An aromatic residue among arginines: a binder for an Arm DNA-binding domain

The most distinctive feature of this site is a phenylalanine on a target strand, with arginines on either side of it in the sequence. It offers a binder a flat nonpolar surface inside a strongly positive neighbourhood. The target is an Arm DNA-binding domain-containing protein from Acetobacteraceae; domains of this family are typically found in phage-type integrases, where they recognise DNA. The partner is a minibinder of 79 residues. Everything said here about structure and binding is calculated by prediction; none of it has been observed in an experiment.

Target sequence: MHPVEEAIPRISKRIIATLQPAEKDYIVSDDQVAGFALRVWPSGRMSYVVHYRSNGRFRRYTIGHHGPWTADKACDEAIKILAQRSGRAHPTPGRSFPSACGG
Starting binder sequence: QLSVELFIFDMKQIGIEDARKFRKMERELREAYREGKLSSSGLYMLQSILNEIIDKGFTEKELVRAFEEALRFIRRLEQ

Here is the predicted structure of the unmutated complex.
């Protein structure tokens, strides 16, 4: 029995600085914007992505690389993309803030 | 630092719509972990397999099938 659950992170500059590459690429999902995530490559390169469904199939759209894109900008873009491409238009309401993006 | 809880959260975020199938996947994952048949390495392997399926744009049915097959394989490896 494990009473402690790890907090689901918001993608931010601070969290990104703690991420380590692995043998395979992996995903870190944002805790505020459903479908928004960071993809971490074995090289240490990182990309912001958005997950959604289209025609019954999973889709992953790459926004851009971390560096030229900041977490805040990528989060804003993810919200826009989700509104356009899927029914996943809004972050889960836990606060009244218009933007759930942070970094 | 992938954990079972983070893995489950990630599965939820990719948009599995069949709640019964999702609960079954979640239960099977937790059982394997609790029984000591799903190490950190096994969890990363499982994540990598699902990540590839998402990249290829497969359906939910295909993802669920791949998950079950991969987990079964990993459990045999990590006894």
């Amino acid at each position: 029995m494990h009473p402690v659950e790890e907090a689901i992170p918001r993608i931010s500059k601070r969290i990104i600085a703690t991420l380590q590459p692995a043998e395979k690429d992996y995903i870190v999902s944002d805790d505020q914007v459903a479908g928004f995530a960071l993809r971490v490559w074995p090289s240490g390169r990182m990309s912001y992505v958005v997950h959604y469904r289209s025609n019954g199939r999973f889709r992953r759209y790459t926004i851009g690389h971390h560096g030229p894109w900041t977490a805040d900008k990528a989060c804003d873009e993810a919200i826009k993309i989700l509104a356009q491409r899927s029914g996943r238009a809004h972050p889960t309401p836990g606060r009244s803030f218009p933007s759930a993006c942070g970094g | 630092q992938l954990s079972v809880e983070l893995f489950i959260f990630d599965m939820k975020q990719i948009g599995i719509e069949d709640a019964r199938k999702f609960r079954k996947m979640e239960r099977e994952l937790r059982e394997a972990y609790r029984e000591g048949k799903l190490s950190s390495s096994g969890l990363y392997m499982l994540q990598s397999i699902l990540n590839e399926i998402i990249d290829k744009g497969f359906t939910e049915k295909e993802l669920v099938r791949a998950f079950e097959e991969a987990l079964r394989f990993i459990r045999r490896l990590e006894q």

The phenylalanine is target Phe58, and its neighbours include target Arg57, Arg59 and Arg60, with Arg53 on another strand. In the starting model, binder Ile14, Glu60 and Leu63 rest against Phe58. Binder Glu17 and Glu60 form salt bridges with Arg53, and binder Asp55 does so with Arg39 and Arg60. Elsewhere, binder helix 1 lies near target Ile8, Ser29 and Ala34, while binder Asn51, on helix 3, hydrogen-bonds to target Asp25 and Arg60.

Each step below is compared with the reference, meaning the best design so far. Its replacements enter the reference only when the new design is predicted to be better.

Step 1. Introducing Leu6Met/Glu52Arg/Phe58Tyr into the binder is predicted to increase its affinity for the target, and all three replacements enter the reference. Leu6, on helix 1, rests against target Ile8; Met6 keeps no steady contact. Glu52, on helix 3, touches nothing, whereas Arg52 forms a salt bridge with target Asp25, though it also sits near the like-charged Arg39. At loop position 58, the backbone-to-backbone hydrogen bond with target Phe58 survives the change. Some contacts from binder Gln13, Glu17 and Asn51 are lost. The new pairing of opposite charges may help, but the three replacements are not separated.

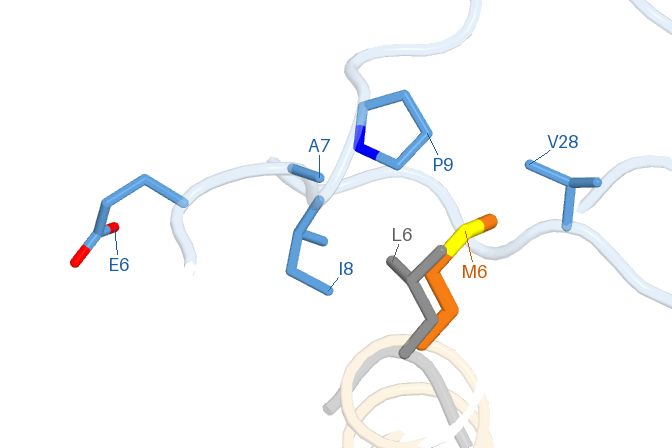
Close-up of Leu6Met near target Ile8 and Val28, with the old side chain in gray, the new one in orange and the target's residues in blue. In every panel, a dashed line is a polar contact in that particular model; the description keeps to bonds found in a majority of the models.

Step 2. The binder bearing Arg52Trp/Asp55Ala/Glu60Asp is expected to underperform the reference, which stays as it was. Trp52 makes no steady contact in place of Arg52's salt bridge with target Asp25. On the same helix, Asp55 bridges target Arg39 and Arg60, while Ala55 only grazes Arg60. On helix 4, Asp60 keeps Glu60's salt bridge with target Arg53 but loses its contact with Phe58. New contacts from binder Gln13, Glu17 and Gln47 do not make up the difference. The likeliest reason is the loss of charge pairing at positions 52 and 55 together.

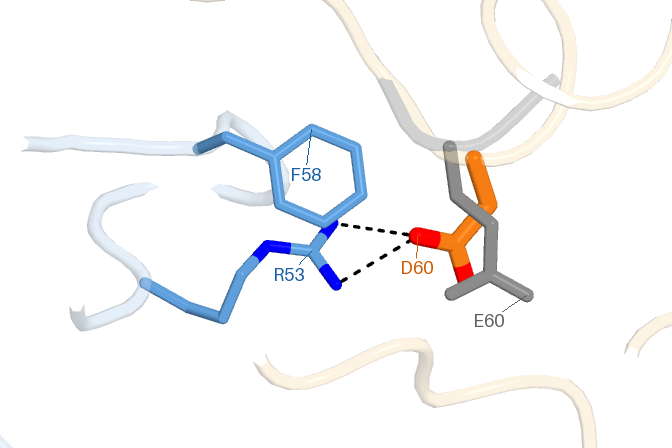
Close-up of Glu60Asp beside target Arg53 and Phe58.

Step 3. Affinity after Gln47Glu/Ser48Pro/Ile54His is predicted to stand far below that of the reference, which is kept. All three positions lie on helix 3. In the reference, Gln47 rests against target Tyr26, Ser48 against Lys24 and Ile54 against Arg60. With the replacements, the model no longer settles on a placement for the binder, so there are no new contacts to read. Proline fits poorly within a helix, which may contribute, but the step cannot separate it from the other two changes.

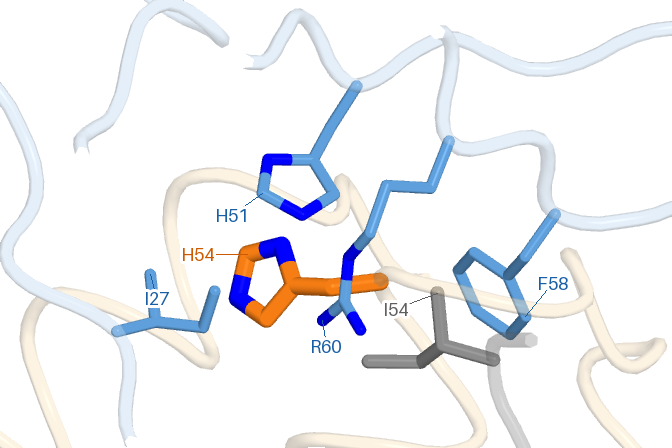
Close-up of Ile54His, laid onto the earlier design's pose, near target Phe58 and Arg60.

Step 4. Following Gln13Asn/Ile54Val/Glu69Lys, the complex with the target is predicted to be more stable, and all three replacements join the reference. Gln13, on helix 1, rests against target Ser29. Asn13 touches both Ser29 and Gly35, and its side chain hydrogen-bonds to the backbone of Phe36 and to His51. On helix 3, Val54 keeps Ile54's contact with target Arg60 and adds one with Phe58. Position 69, on helix 4, touches nothing before or after. The shorter amide at position 13 seems to suit this spot, although Val54 may share in the gain.

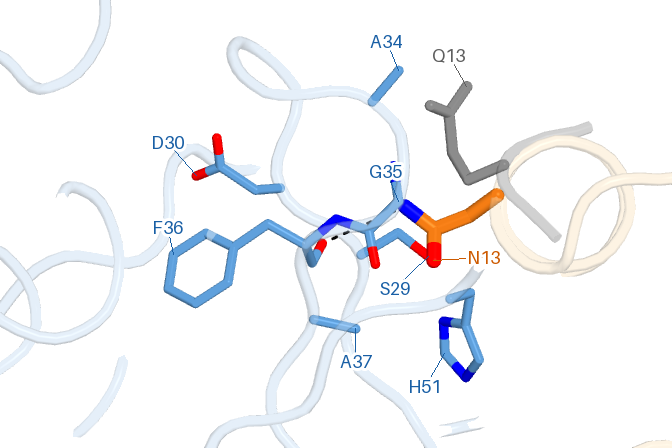
Close-up of Gln13Asn near target Ser29, Gly35, Phe36 and His51.

Step 5. Swapping in Ser3Thr/Asn13Gly/Val54Ile is predicted to leave the binder a much weaker binder of the target, and the reference stands. In the loop before helix 1, Ser3 gives up its hydrogen bond to target Glu6, and Thr3 leans on target Glu5 instead. Gly13 only brushes Gly35 and His51, and Ile54 touches Arg60 but no longer Phe58. Further off, binder Gly15 and Glu60 lose their links to target Arg53, and Ile16 leaves Phe58, while binder Tyr44, Tyr58 and Glu62 gain contacts. Glycine has no side chain with which to replace asparagine's hydrogen bonds, a probable part of the loss.

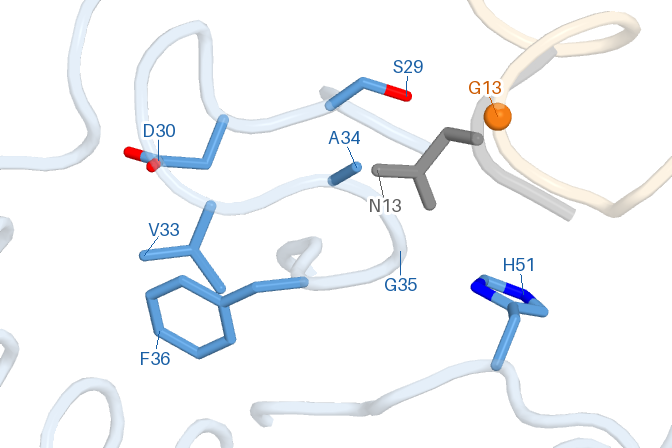
Close-up of Asn13Gly near target Ser29, Gly35, Phe36 and His51.

Step 6. The binder bearing Asp10Tyr/Asn13Ala/Ile14Ala is predicted to engage the target far less tightly than the reference does, and none of the three is carried forward. All sit on helix 1. In the reference, Asp10 hydrogen-bonds to target Ser29, Asn13 holds the Ser29, Gly35, Phe36 and His51 group, and Ile14 rests against His51 and Phe58. The altered binder has no settled placement. Alanine is too small and nonpolar to replace what Asn13 does, and too small to cover what Ile14 covers, so the two losses may add up.

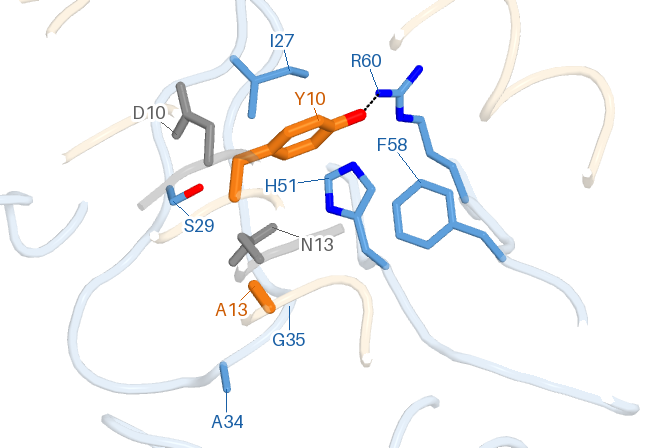
Close-up of Asn13Ala and Asp10Tyr near target Ser29, Gly35 and His51.

Step 7. Introducing Ser3Arg/Ile14His/Ser48Asn into the binder is predicted to decrease its affinity for the target sharply, so the reference is unchanged. Ser3 hydrogen-bonds to target Glu6, Ile14 lies against His51 and Phe58, and Ser48 makes only light contact with Lys24. Again the model finds no dependable placement for the new binder. Histidine is more polar than isoleucine and probably a poorer partner for Phe58, but the other two replacements could also matter.

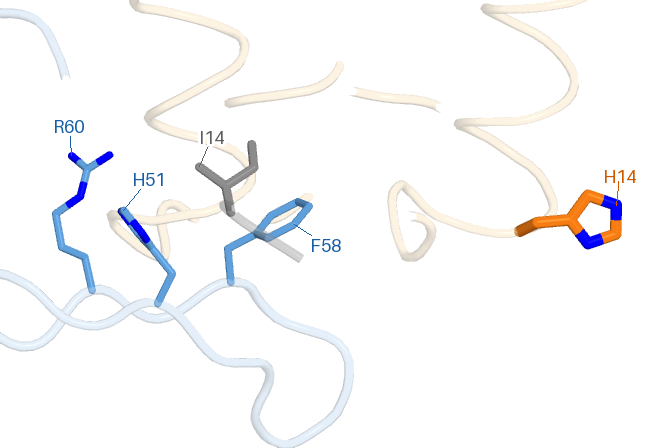
Close-up of Ile14His, laid onto the earlier design's pose, near target His51 and Phe58.

Step 8. The binder bearing Met6Leu/Asn13Gln/Tyr58Phe is expected to underperform the reference by a wide margin, and the reference stays. Each replacement restores a residue of the starting design. Leu6 grazes target Glu6 and Ile8 just as Met6 does, and Phe58 of the binder keeps the same backbone pairing as Tyr58. Gln13, however, touches only Ser29 and hydrogen-bonds to target Arg88 through its own backbone; the links to Gly35, Phe36 and His51 are gone. Binder Ser3 also loses its bond to Glu6. The longer side chain at position 13 is the most visible candidate for the loss.

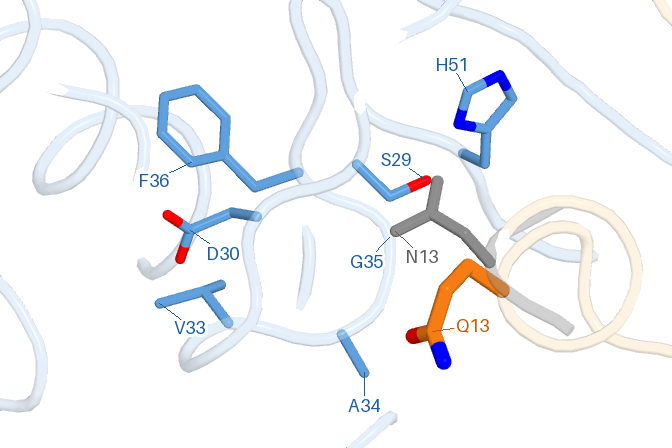
Close-up of Asn13Gln near target Ser29, Gly35, Phe36 and His51.

Step 9. Affinity after Ser3Arg/Glu5Ala/Glu17Asp is predicted to stand far below that of the reference, which is retained. Ser3 bonds to target Glu6, Glu5 on helix 1 lightly touches Ile8, and Glu17, in the loop after that helix, both contacts target Arg53 and forms a salt bridge with it. No reliable placement emerges for the altered binder. Aspartate keeps the negative charge of glutamate but is shorter, so it may reach Arg53 less well; the step does not isolate this effect.

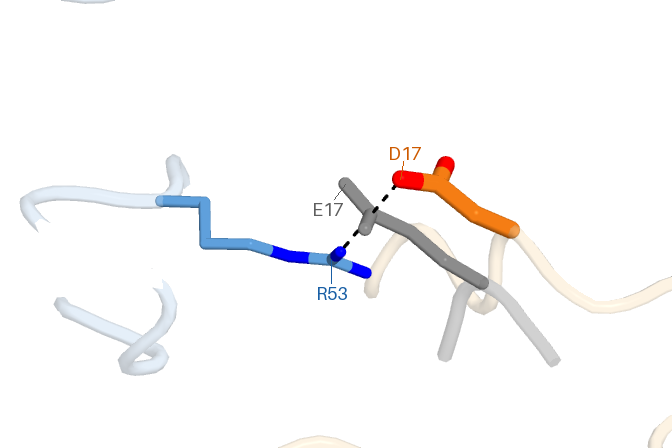
Close-up of Glu17Asp beside target Arg53.

Step 10. Following Glu5Asn/Tyr44Leu/Glu60Asp, the complex with the target is predicted to be far less stable, and the reference holds. Glu5 has only a light contact with target Ile8, and Tyr44, on helix 3, has no steady one. Glu60 is the busiest of the three, with its salt bridge to Arg53 and its contact with Phe58. The new binder has no settled placement. The contacts known beforehand do not explain so large a fall.

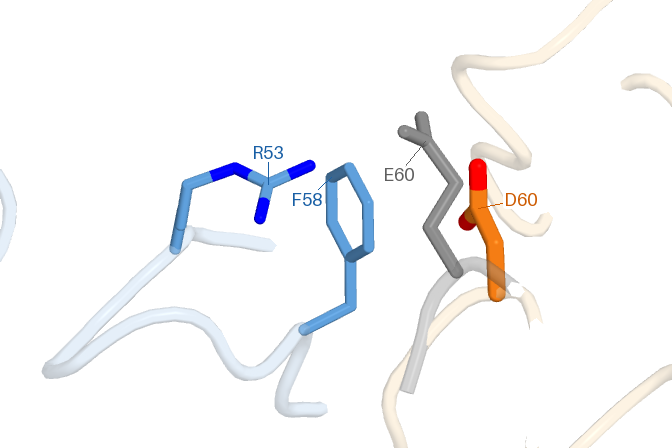
Close-up of Glu60Asp beside target Arg53 and Phe58.

Step 11. Swapping in Asp10Asn is predicted to leave the binder a stronger binder of the target, and the replacement enters the reference. Asp10, on helix 1, has a hydrogen bond to target Ser29. Asn10 keeps a bond to Ser29, adds side-chain bonds to the backbone of Ile27 and Ser29, and rests against Ile27. Nearby, Asn13 gains bonds to Ser29 and to the backbone of Gly35 but loses the one to His51; binder Tyr44 gains Ala22, and Ser3 loses Glu6. As the only change made, Asp10Asn accounts for the predicted gain. A neutral amide probably suits these backbone groups better than a charged carboxylate.

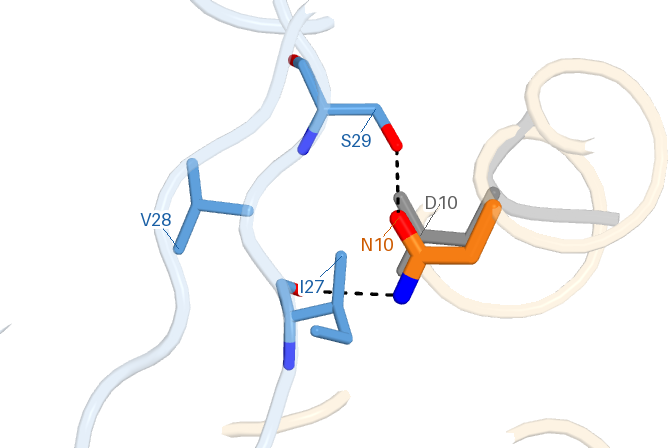
Close-up of Asp10Asn near target Ile27 and Ser29.

Step 12. The binder bearing Ile16Leu/Ser40Val/Met45Glu is predicted to engage the target less tightly than the reference does, so the reference remains. In the loop after helix 1, Ile16 rests against target Phe58, while Leu16 has no steady contact. Val40 touches nothing, as Ser40 did. Glu45, on helix 3, gains a salt bridge with target Lys24, and binder Arg52 regains its own with Asp25. Against this, binder Ile14 and Ile53 also leave Phe58, and Gly15 loses its backbone bond to Arg53. The combined loss of nonpolar cover on Phe58 may outweigh the added charge pairs.

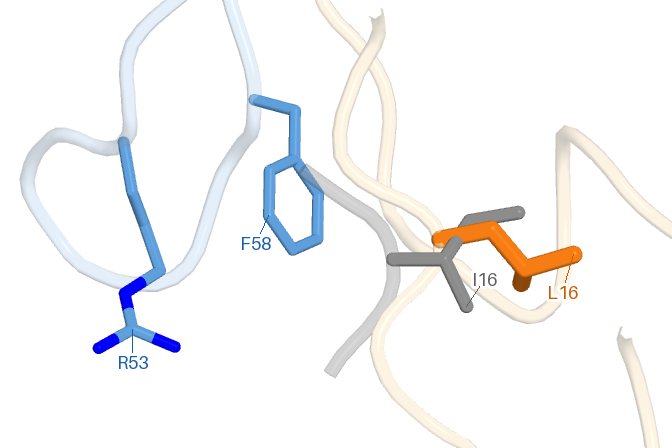
Close-up of Ile16Leu near target Arg53 and Phe58.

Step 13. Introducing Ile16Leu/Tyr33Met/Val64Ile into the binder is predicted to leave its affinity for the target about unchanged, and the reference is kept. Here Leu16 still lightly touches target Arg53 and Phe58. Position 33 on helix 2 and position 64 on helix 4 make no steady contact before or after. Binder Ile53 again leaves Phe58. Exchanging one nonpolar side chain for another of equal size at position 16 seems tolerable when most of the surrounding contacts persist.

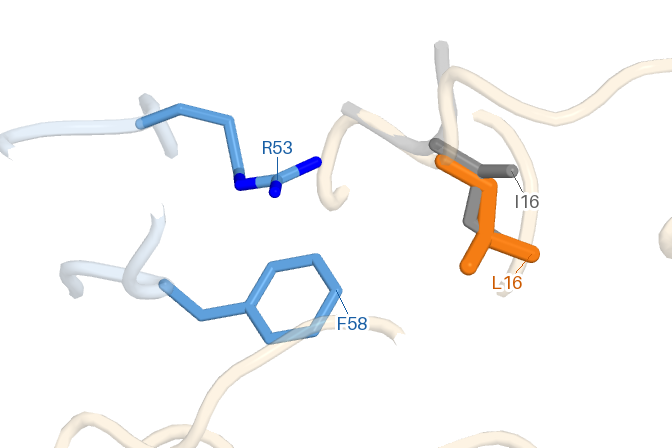
Close-up of Ile16Leu in its second trial, near target Arg53 and Phe58.

Step 14. The binder bearing Asn13Asp/Glu60Lys/Glu62Ser is expected to underperform the reference by a wide margin, and nothing is carried forward. Asn13 now bonds to target Ser29 and to the backbone of Gly35 and Phe36, while its own backbone bonds to Arg88. Glu60 bridges Arg53 and touches Phe58, and Glu62, also on helix 4, grazes Arg57. The model gives the altered binder no settled placement. Lysine at position 60 would set a positive charge near Arg53, a likely source of repulsion, but Asn13Asp may matter as much.

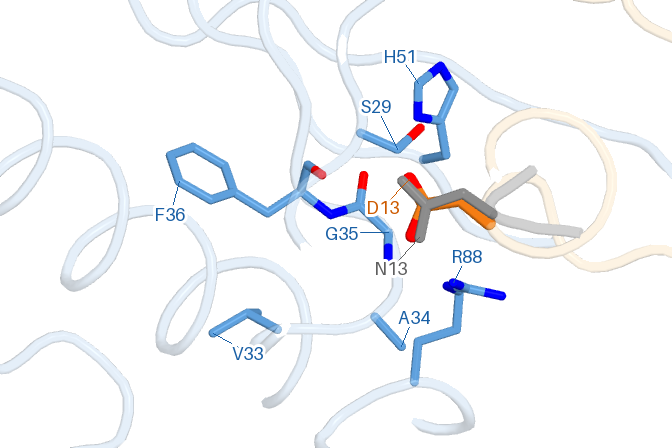
Close-up of Asn13Asp, laid onto the earlier design's pose, near target Ser29, Gly35, Phe36 and Arg88.

Step 15. Affinity after Glu17His/Asn51Gln/Glu62Ile is predicted to stand far below that of the reference, which stays in place. Glu17 now only grazes target Arg53, and Glu62 does the same with Arg57. Asn51, on helix 3, is more engaged, with hydrogen bonds to target Asp25 and Arg60. No trustworthy placement is found for the new binder. Glutamine carries the same amide on a longer side chain, which may not fit where asparagine does, though two negative charges are lost at the same time.

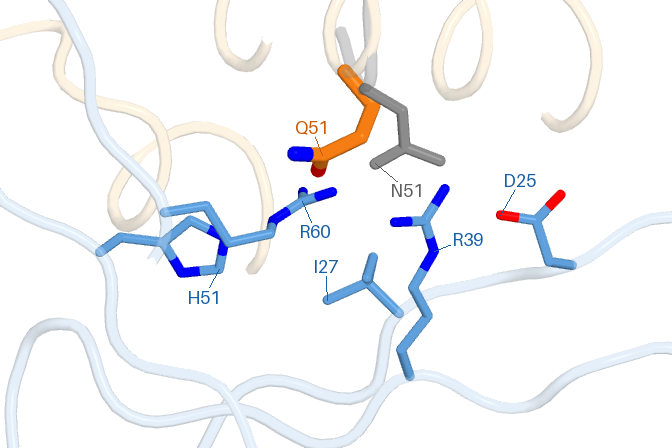
Close-up of Asn51Gln, laid onto the earlier design's pose, near target Asp25 and Arg60.

Step 16. Following Ile14Thr/Val54Glu/Glu60Ile, the complex with the target is predicted to be far less stable, and the reference is unchanged. Thr14 keeps His51 but loses Phe58. Glu54 gains a salt bridge with target Arg60, yet it too gives up Phe58. Ile60 still touches Arg53 and Phe58 but cannot form Glu60's salt bridge. Binder Phe9 also loses Asp30, and Gly15 loses Arg53. More polar side chains at positions 14 and 54 probably serve Phe58 poorly, and the new salt bridge does not compensate.

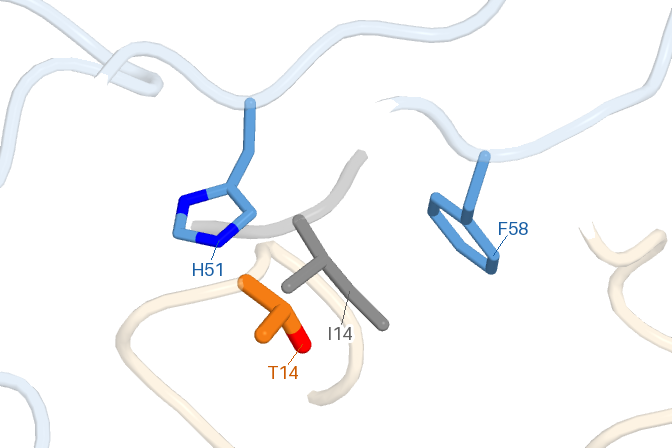
Close-up of Ile14Thr near target His51 and Phe58.

Step 17. Swapping in Glu5Lys/Val54Leu/Gly57Asn is predicted to leave the binder a much weaker binder of the target, and the reference stands. Lys5 keeps a light contact with target Glu6 but loses Ile8. Leu54 stays on Phe58 and lets go of Arg60. In the loop after helix 3, Asn57 preserves the backbone bond to target Arg57 and adds contact with Arg59. These shifts are modest, and they do not explain the size of the drop.

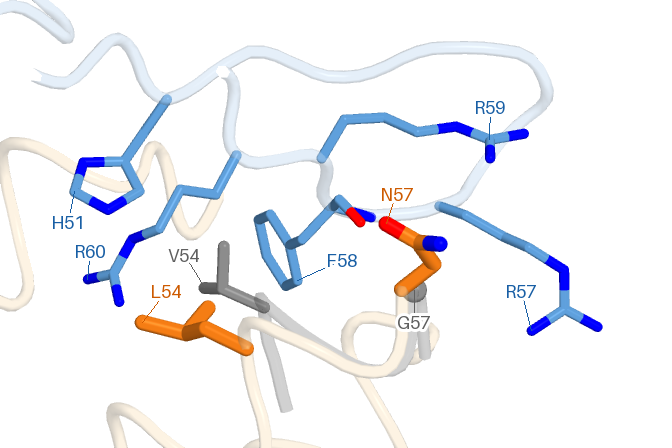
Close-up of Val54Leu and Gly57Asn near target Arg57, Phe58, Arg59 and Arg60.

Step 18. The binder bearing Ile16Leu/Tyr58Met/Leu63Tyr is predicted to engage the target about as tightly as the reference does, and the reference is retained. Leu16 and Tyr63, the latter on helix 4, both stay against target Phe58, and Met58 keeps the backbone pairing with that same residue. Binder Ser48 gains Lys24, while Ile53 loses Phe58. The unchanged outcome fits the contacts, since each replaced residue goes on doing its predecessor's work.

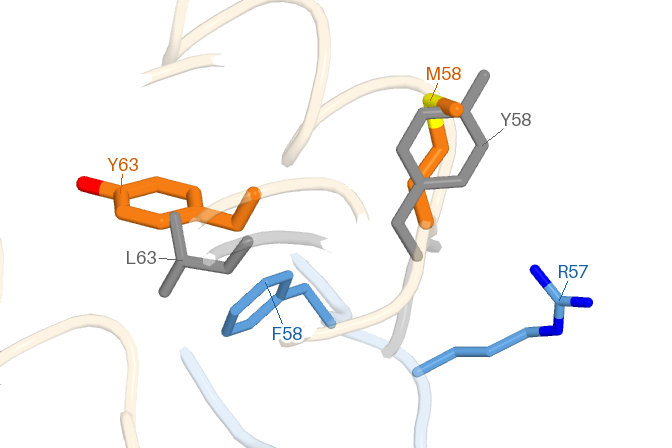
Close-up of Tyr58Met and Leu63Tyr near target Arg57 and Phe58.

The best design overall is therefore the one reached at step 11. It differs from the start by Leu6Met, Asp10Asn, Gln13Asn, Glu52Arg, Ile54Val, Phe58Tyr and Glu69Lys, and it is predicted to bind far better than the starting binder.

Final binder sequence: QLSVEMFIFNMKNIGIEDARKFRKMERELREAYREGKLSSSGLYMLQSILNRIVDKGYTEKELVRAFEKALRFIRRLEQ

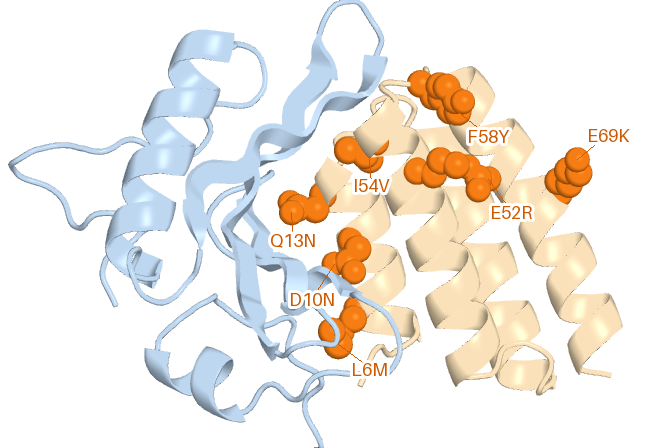
The whole final complex, with the target in pale blue, the binder in pale orange and the side chains that differ from the start as orange spheres.

What this target wants from a binder, as far as the predictions go, is a nonpolar cover for Phe58, negative charge for the arginines around it, and short neutral amides for the strand near Ser29. The amides have the clearest support. Asparagine at binder position 10 is favored over aspartate by a step that changes nothing else. At position 13, asparagine is favored too: glycine, alanine, glutamine and aspartate all appear in much weaker designs, though always alongside other changes.

Around Phe58, the predictions favor isoleucine at position 14, where alanine, histidine and threonine each accompany a large loss, and valine at position 54, where histidine, isoleucine, glutamate and leucine do the same. Positions 16 and 63 look more forgiving. Leucine at 16 is neutral in two steps and part of a weaker design in another, while tyrosine at 63 is neutral in its only trial. Position 58 works mainly through its backbone, so its side chain appears less critical.

For the arginines, the predictions favor glutamate at position 60 and aspartate at position 55. Aspartate, lysine and isoleucine at 60, and alanine at 55, occur only in weaker designs. Asparagine at 51 also looks worth keeping. Arginine at 52 came in with a predicted gain, but its salt bridge with Asp25 comes and goes, and the final model shows no steady contact for it.

The things to avoid are polar or undersized side chains facing Phe58, positive charge facing Arg53, and a new salt bridge bought at the cost of nonpolar contact. Most of these lessons rest on replacements made together, so they are best treated as leanings to be tested one residue at a time.